# Fitting a minibinder to a DUF4440 domain

The target, a DUF4440 domain-containing protein from Chitinibacteraceae, presents a chemically mixed surface. Nonpolar side chains such as Ala12, Val15, Trp68 and Ile91 share the site with polar Gln19 and positively charged Arg22 and Arg66. A binder must cover the greasy parts while making up for the water it strips from polar groups.

Target sequence: MTTHELKDVLKALEVALHQPERRGDAHFAGKLLHDDFVEFGSSGQAYDKARIMDYLVREEPAAPIRVWSQDYQLQVQNGQLCLLLYKSAHIGAEGSLSGHALRSSVWLQTGEGWQMIFHQGTPMAPFDVALVNESQLGVEP

Starting binder, 83 residues: EFDLFFFEDLSDEEKLRQLKLFKDDAEIFILVYKNVAKQGKKNGTLSEEQYQQILKEIKAKKAMRVKLQKSIAKVAAKIKAQQ

Predicted structure:
């Protein structure tokens, strides 16, 4: 698998965790997060896997937070450990963005597949929305 | 066509989840890009070339959303027929 193909795989998994239907699925999210998972939230709080899973299971679907993300970069360290960097924001009802953050996640290849072991957000100034197509992992109907 | 997630080997239920993921991604893209076009035109922060490119991208994502919705309906009907 090329570095470009690997970036597309990990981006798709990351984006799936941004989406309410997939992140609220305890089986999916629980498999994707490593048991040693830690998040440093953009609010300055640290969360372990148990706390994140409790939050994801309890999230109300009627008004879920929707996420925009862009500018993905992948750093491969040894074929089993990857650093994924990107920018994110929350999407308001009319498509405006707020809560802009620099994001990083660390992905580890295990017997269970790729698992996220670390995630963080650092508040940033608003970025310009990317005007070029990002690669998508395609399913051709 | 390249199938990065081994889509054809997935259960029909997981295929449906993957299709909905891509449809939601397209809907997010359309929503955000419409806002960018509207605000950029109002504020004079987009060239005409940039504005037209944004509209072209929205049109492409709308076409993709239509294709995805048809595929979702097909897979959902297949699941229902098996119950």

All structures and outcomes here come from computational prediction, not from experiment. Mutations are always in the binder, and each variant is compared with the parent sequence, the best design up to that point.

## Leu4→Tyr

Leu4, in the binder's N-terminal loop, has no stable contact with the target. Tyrosine is predicted to leave binding about the same. The ring reaches target Val139, but the binder shifts and its Phe22 loses that same residue, so the changes may cancel.

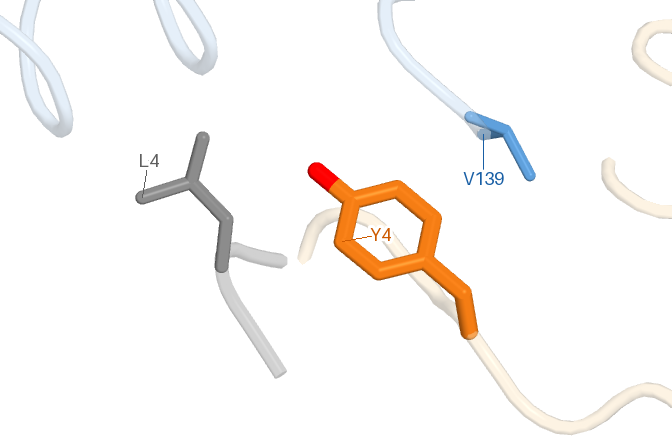
Leu4→Tyr near target Val139, with the old side chain gray, the new one orange and target residues blue. Each close-up shows one of several predicted models, with close polar atoms joined by dashes; only those that persist from model to model count as bonds in the text.

## Phe22→Met

Phe22, in the binder's first helix, rests against target Leu137 and Val139. With methionine, predicted binding is essentially unchanged. Met22 keeps neither contact, while binder Phe29 and Tyr33 pick up target Val132, suggesting that the original contacts are replaceable.

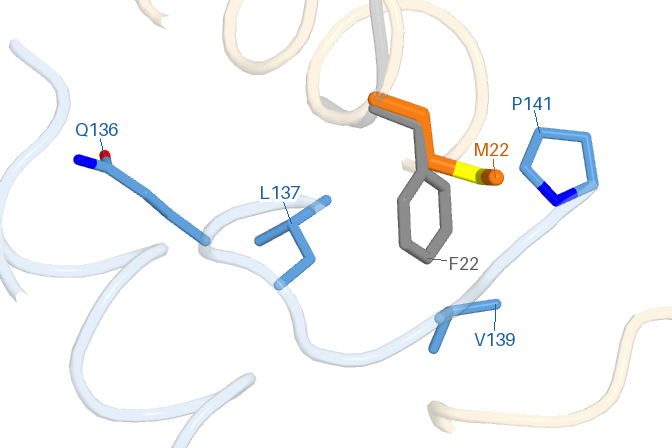
Phe22→Met beside target Leu137 and Val139.

## Leu21→Lys

Leu21, also in the first helix, touches target Ala16 and Gln19, with a backbone hydrogen bond to the latter. Lysine is predicted to impair binding. It retains only the packing with Gln19, and the binder shifts. A long, positive side chain probably sits poorly so near target Arg22.

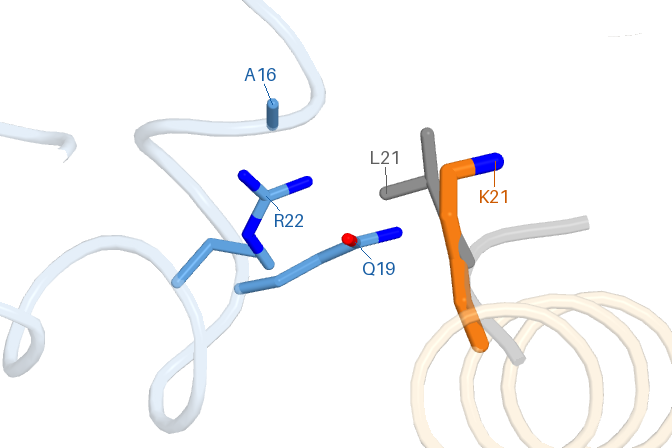
Leu21→Lys with target Ala16, Gln19 and Arg22.

## Arg17→Phe + Asp24→Tyr + Ile28→Asn + Glu57→Gln

In the first helix, Arg17 and Asp24 each face a like charge, target Arg22 and Glu21 respectively, and Ile28 lies against target Trp68 and Ile91. Glu57, in the second helix, grazes target Asn133. The combination is predicted to improve binding and becomes the parent sequence.

The binder settles differently. Phe17 contacts the target's Ala16, Arg22 and Phe28. Tyr24 lies along the target's Val15, His18, Gln19 and Arg66, hydrogen bonding to the backbone at His18 and Val67. Asn28 keeps isoleucine's contacts and adds hydrogen bonds to target Arg66 and the Val67 backbone. Gln57 meets target Val132, and binder Glu27 gains a salt bridge to target Arg66. Relieved repulsion and new hydrogen bonds plausibly both help, but no single mutation can take the credit.

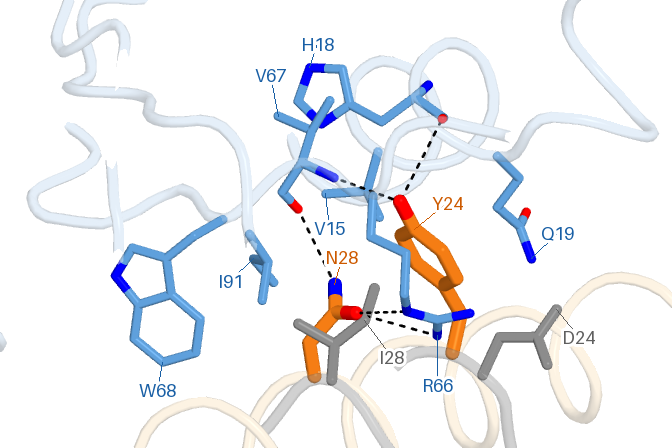
Asp24→Tyr and Ile28→Asn among target His18, Gln19, Arg66, Val67, Trp68 and Ile91.

## Leu21→Arg + Glu27→Val + Asn28→His + Leu31→Phe

Leu21 now touches target Ala12 and Val15, Glu27 and Asn28 engage target Arg66, and Leu31 meets target Ile91. This variant is predicted to impair binding severely. Arg21 makes only glancing contact, Val27 cannot form the salt bridge, His28 lacks asparagine's hydrogen bonds, and Phe31 moves to target Ala93 and Gly95. Losing the polar partners of Arg66 is one likely cost.

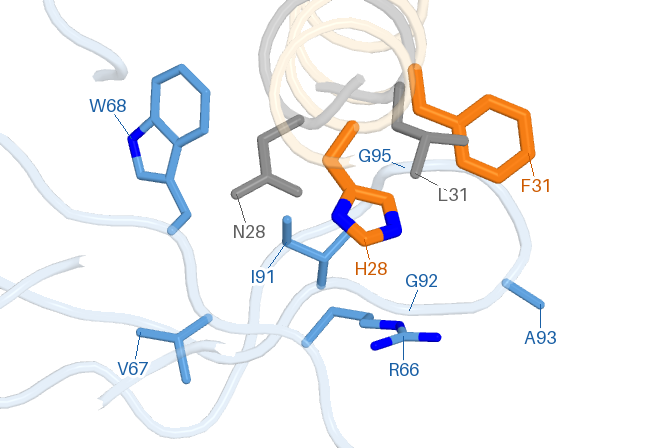
Leu31→Phe and Asn28→His with target Arg66, Ile91, Ala93 and Gly95.

## Glu1→Gly

Glu1, at the binder's N-terminus, has no lasting target contact. Glycine makes no appreciable difference to predicted binding. It too stays off the target, so the interface apparently has little use for this side chain.

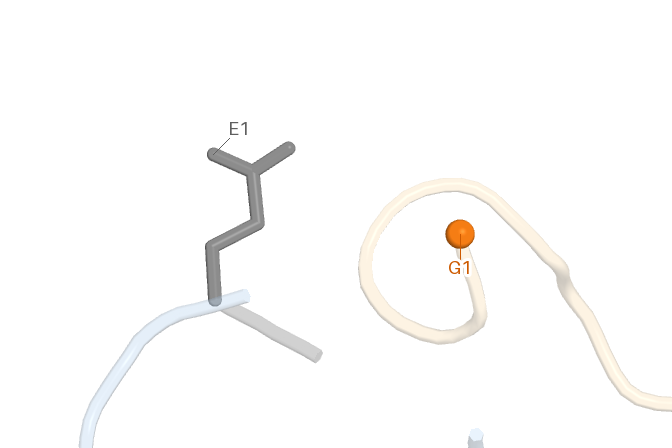
Glu1→Gly, with no target residue close enough to draw.

## Tyr24→Phe

Tyr24 spans target Val15, His18, Gln19 and Arg66 and hydrogen bonds to the target backbone. Removing its hydroxyl is predicted to leave binding much as it was. Phe24 forms no such bonds, but contacts target Gln19, Pro20, Pro64 and Arg66. The ring may matter more than the hydroxyl.

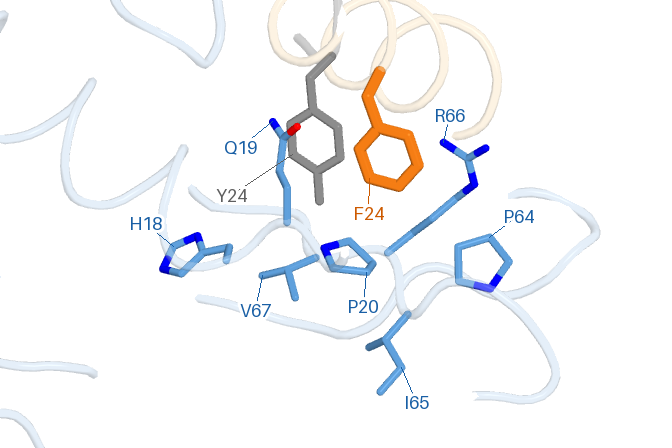
Tyr24→Phe with target Gln19, Pro20, Pro64 and Arg66.

## Lys61→Pro

Lys61, in the second helix, only brushes target Leu137. Proline is predicted to impair binding. It makes no stable contact, and binder Asn28 loses touch with target Trp68. Because proline lacks the backbone NH that a helix needs, the cost may come from distorting the binder.

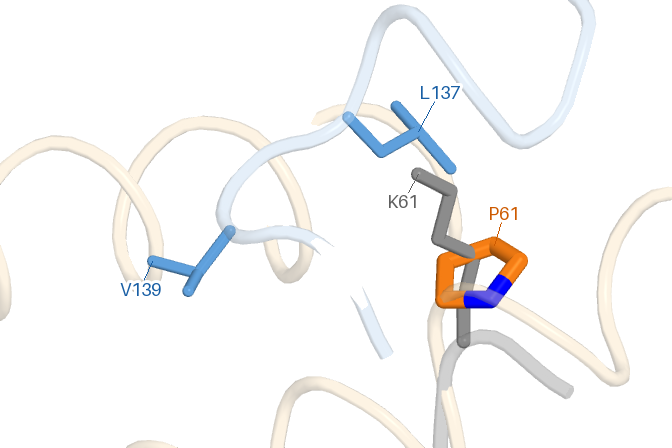
Lys61→Pro near target Leu137 and Val139.

## Leu21→Asn

Leu21 offers nonpolar contact to target Ala12 and Val15. Asparagine here is predicted to improve binding, and this variant becomes the parent sequence.

Asn21 still touches target Val15 and hydrogen bonds to target Gln19, Arg22 and the Ala12 backbone. As the binder shifts, its Phe17 gains target Ala12 and a backbone hydrogen bond to Arg22. A short, neutral amide can both donate and accept hydrogen bonds, which probably suits this polar spot better than leucine or lysine does.

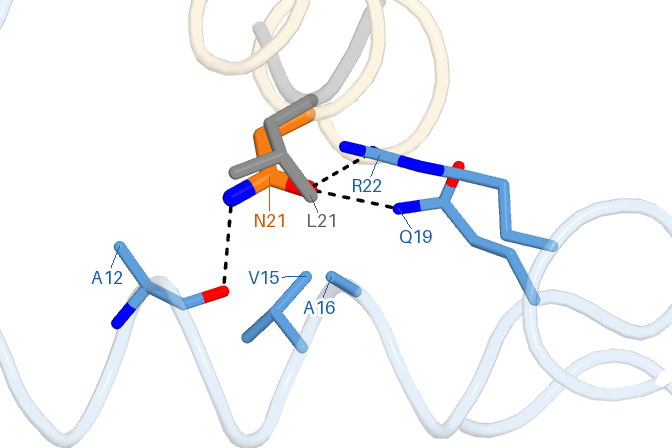
Leu21→Asn with target Ala12, Val15, Gln19 and Arg22.

## Phe6→Asp + Phe17→Lys + Asn21→Leu + Tyr24→Asp

Phe6 has no stable target contact. Phe17 covers the target's Ala12, Leu13, Ala16, Arg22 and Phe28, Asn21 holds its hydrogen bonds, and Tyr24 meets target Gln19, Arg66 and Val67. Together, the mutations are predicted to impair binding.

Asp6 stays free, and Leu21 offers only packing. Lys17 forms a salt bridge with target Asp25 but lies near target Arg22, while Asp24 approaches target Glu21. Like charges and lost ring contacts probably outweigh the new salt bridges.

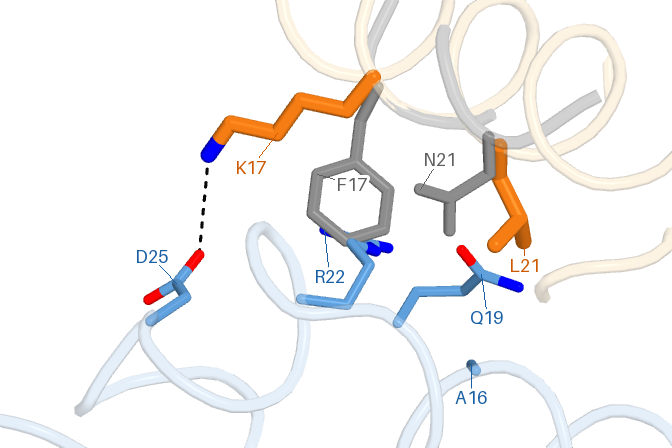
Phe17→Lys and Asn21→Leu with target Ala16, Gln19, Arg22 and Asp25.

## Phe6→Gln + Lys20→Gln + Asn21→Ser + Asn28→Met

Phe6 is off the interface, Lys20 leans on target Arg22, and both asparagines hydrogen bond to target side chains and backbone. The variant is predicted to impair binding sharply.

Gln6 skims target Glu5, and Gln20 hydrogen bonds to target Arg22. Ser21 keeps the bond to the target's Ala12 backbone but not those to Gln19 and Arg22, and Met28 makes contact without hydrogen bonding. The two lost amides are plausible causes, though their effects cannot be separated.

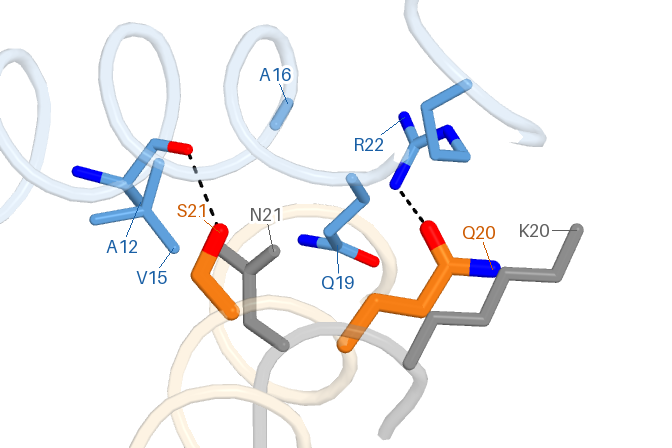
Asn21→Ser and Lys20→Gln with target Ala12, Val15, Gln19 and Arg22.

## Asp3→Ser

Asp3, in the N-terminal loop, has only a marginal contact with target Val139. Predicted binding holds about level with serine. The binder shifts and Ser3 finds no stable partner, suggesting that the old contact contributes little.

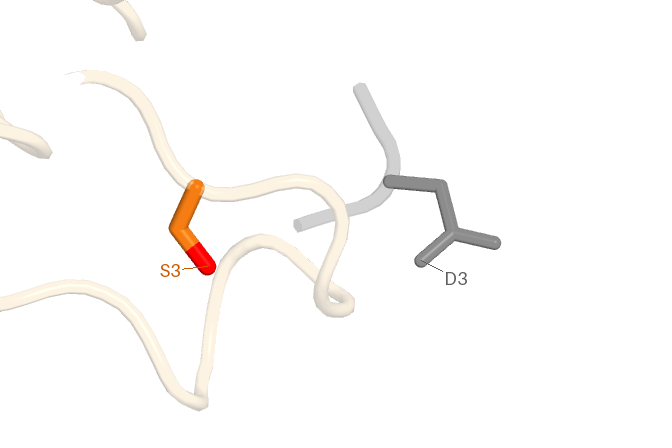
Asp3→Ser, with no target residue within drawing distance.

## Phe17→Arg + Asn21→Leu + Tyr24→Asp + Asn28→Ile

These first-helix residues supply ring contacts and hydrogen bonds around target Arg22, Gln19 and Arg66. Restoring their starting identities is predicted to impair binding greatly. Arg17 and Asp24 again face like charges, and Leu21 and Ile28 cannot hydrogen bond through their side chains. Gln57 remains, so it appears insufficient on its own to explain the earlier gain.

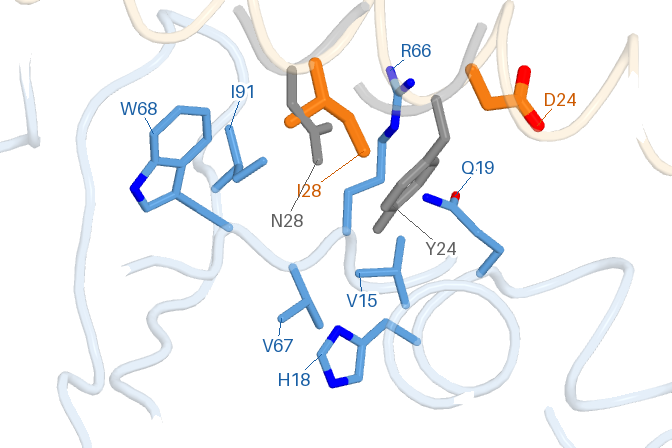
Asn28→Ile and Tyr24→Asp with target Gln19, Arg66, Val67, Trp68 and Ile91.

## Phe2→Trp

Phe2, another loop residue, has no persistent target contact. Tryptophan is predicted to be roughly neutral for binding. The larger ring also finds no partner, so its extra surface presumably goes unused.

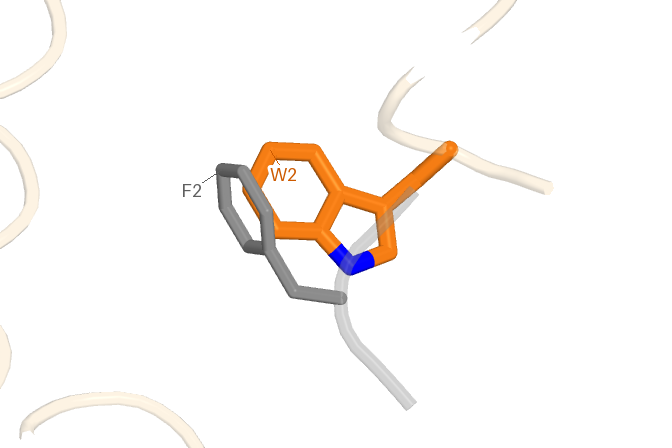
Phe2→Trp, with no target residue near enough to show.

## Lys20→Ala + Asp25→Tyr + Glu27→Asp + Asn28→Met

Lys20 contacts target Arg22, binder Asp25 grazes target Val15, and Glu27 and Asn28 hold target Arg66. These mutations are predicted to impair binding substantially.

Tyr25 gains a hydrogen bond to target Gln136 and contact with Leu137. However, Ala20 makes little contact, Asp27 loses the salt bridge despite keeping its charge, and Met28 forms no hydrogen bonds. Reach and geometry around target Arg66 probably matter as well as charge.

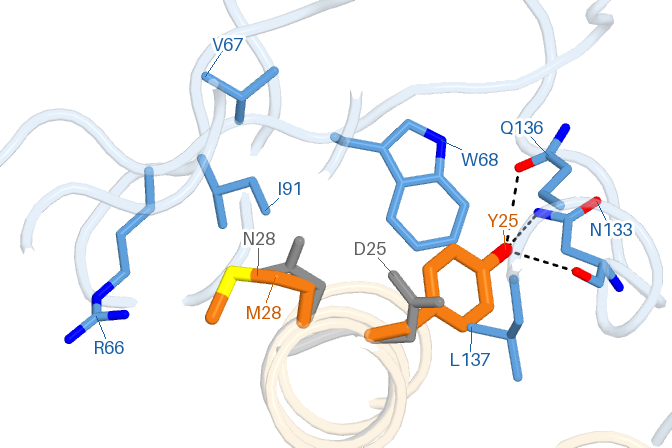
Asn28→Met and Asp25→Tyr with target Arg66, Ile91, Gln136 and Leu137.

## Asn28→Tyr

Asn28 hydrogen bonds to target Arg66 and the Val67 backbone while touching Trp68 and Ile91. Tyrosine alone is predicted to impair binding severely. It contacts target Arg66, Val67 and Ile91 but makes neither bond. The binder shifts, and its Tyr24 and Glu27 lose their packing and salt bridge, respectively, with Arg66. The ring is probably too bulky to stand in for the amide.

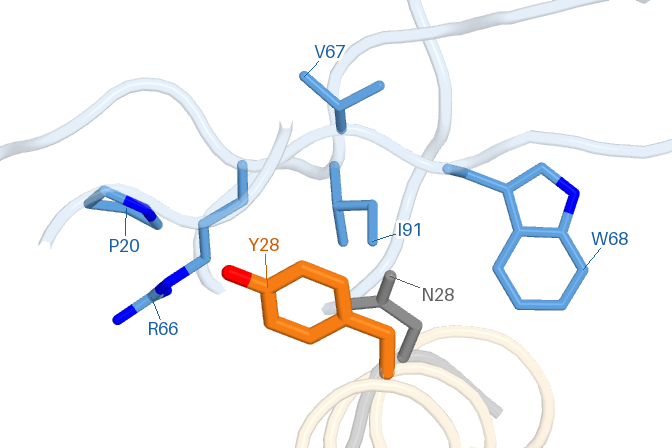
Asn28→Tyr with target Arg66, Val67, Trp68 and Ile91.

## Asn28→Phe

The same Asn28, bonded to target Arg66 and Val67, now gives way to a ring without a hydroxyl. This is predicted to impair binding by a wide margin. The ring touches target Arg66 and Ile91, but the hydrogen bonds vanish, and binder residues 20, 21 and 24 lose contacts. Both aromatic variants point to a need for a compact hydrogen-bonding group.

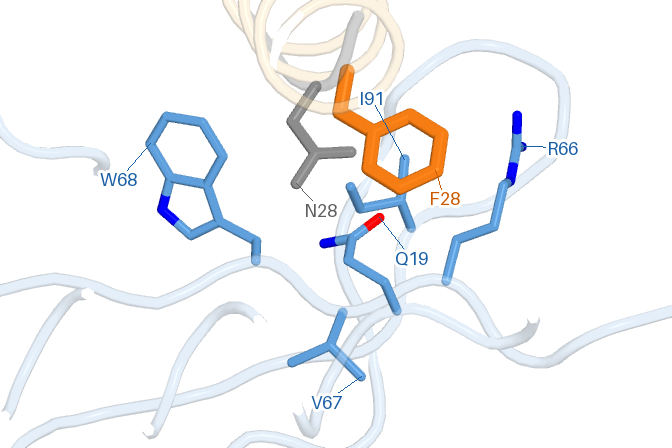
Asn28→Phe with target Arg66, Val67, Trp68 and Ile91.

## Phe2→Met + Lys20→Asn + Tyr24→Met + Glu27→Ala

Phe2 is free, Lys20 touches target Arg22, and Tyr24 and Glu27 both contact target Arg66. The set is predicted to impair binding heavily.

Met2 reaches target Asp8, but Asn20 and Ala27 have no stable partners, and Met24 merely skirts target Glu21. Binder Asn28 also loses its hydrogen bond to Arg66, suggesting that it depends on its neighbors for positioning.

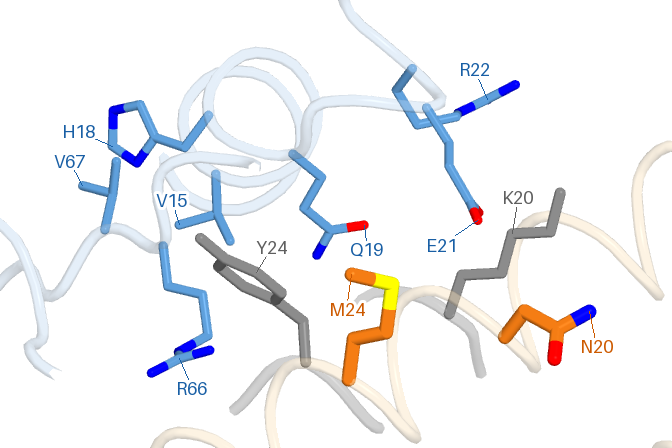
Tyr24→Met and Lys20→Asn with target Gln19, Glu21, Arg22 and Arg66.

## The resulting design

The best design carries Arg17→Phe + Leu21→Asn + Asp24→Tyr + Ile28→Asn + Glu57→Gln. It is predicted to bind far better than the starting sequence, and its interface is modelled with confidence.

Final sequence: EFDLFFFEDLSDEEKLFQLKNFKYDAENFILVYKNVAKQGKKNGTLSEEQYQQILKQIKAKKAMRVKLQKSIAKVAAKIKAQQ

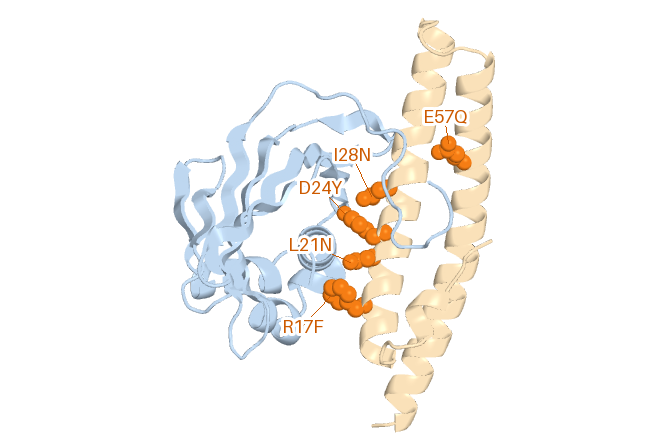
The final complex, with the target pale blue, the binder pale orange and the side chains that differ from the start as orange spheres.

## What this target wants

The predictions favor an interface carried by the binder's first helix, with small, neutral amides at positions 21 and 28. Asn21 bonds to the target's Gln19, Arg22 and Ala12 backbone, and Asn28 to its Arg66 and Val67 backbone. Single mutations support both choices.

They also favor aromatic rings at 17, over the target's Ala12, Leu13, Ala16 and Phe28, and at 24, where tyrosine and phenylalanine serve about equally. Glutamate at 27 reaches target Arg66. The evidence for positions 17 and 27 comes only from combined mutations.

Further along, binder Leu31, Val32, Tyr33 and Val36 cover the target's nonpolar Trp68, Ile91 and Val129, although none is tested alone. The N-terminal loop tolerates the single mutations tried without predicted gain.

The models argue against like charges facing target Arg22 or Glu21, lysine at 21, bulky rings at 28 and proline at 61 in the second helix. They favor matching the target's polar groups with partners of the right size and reach.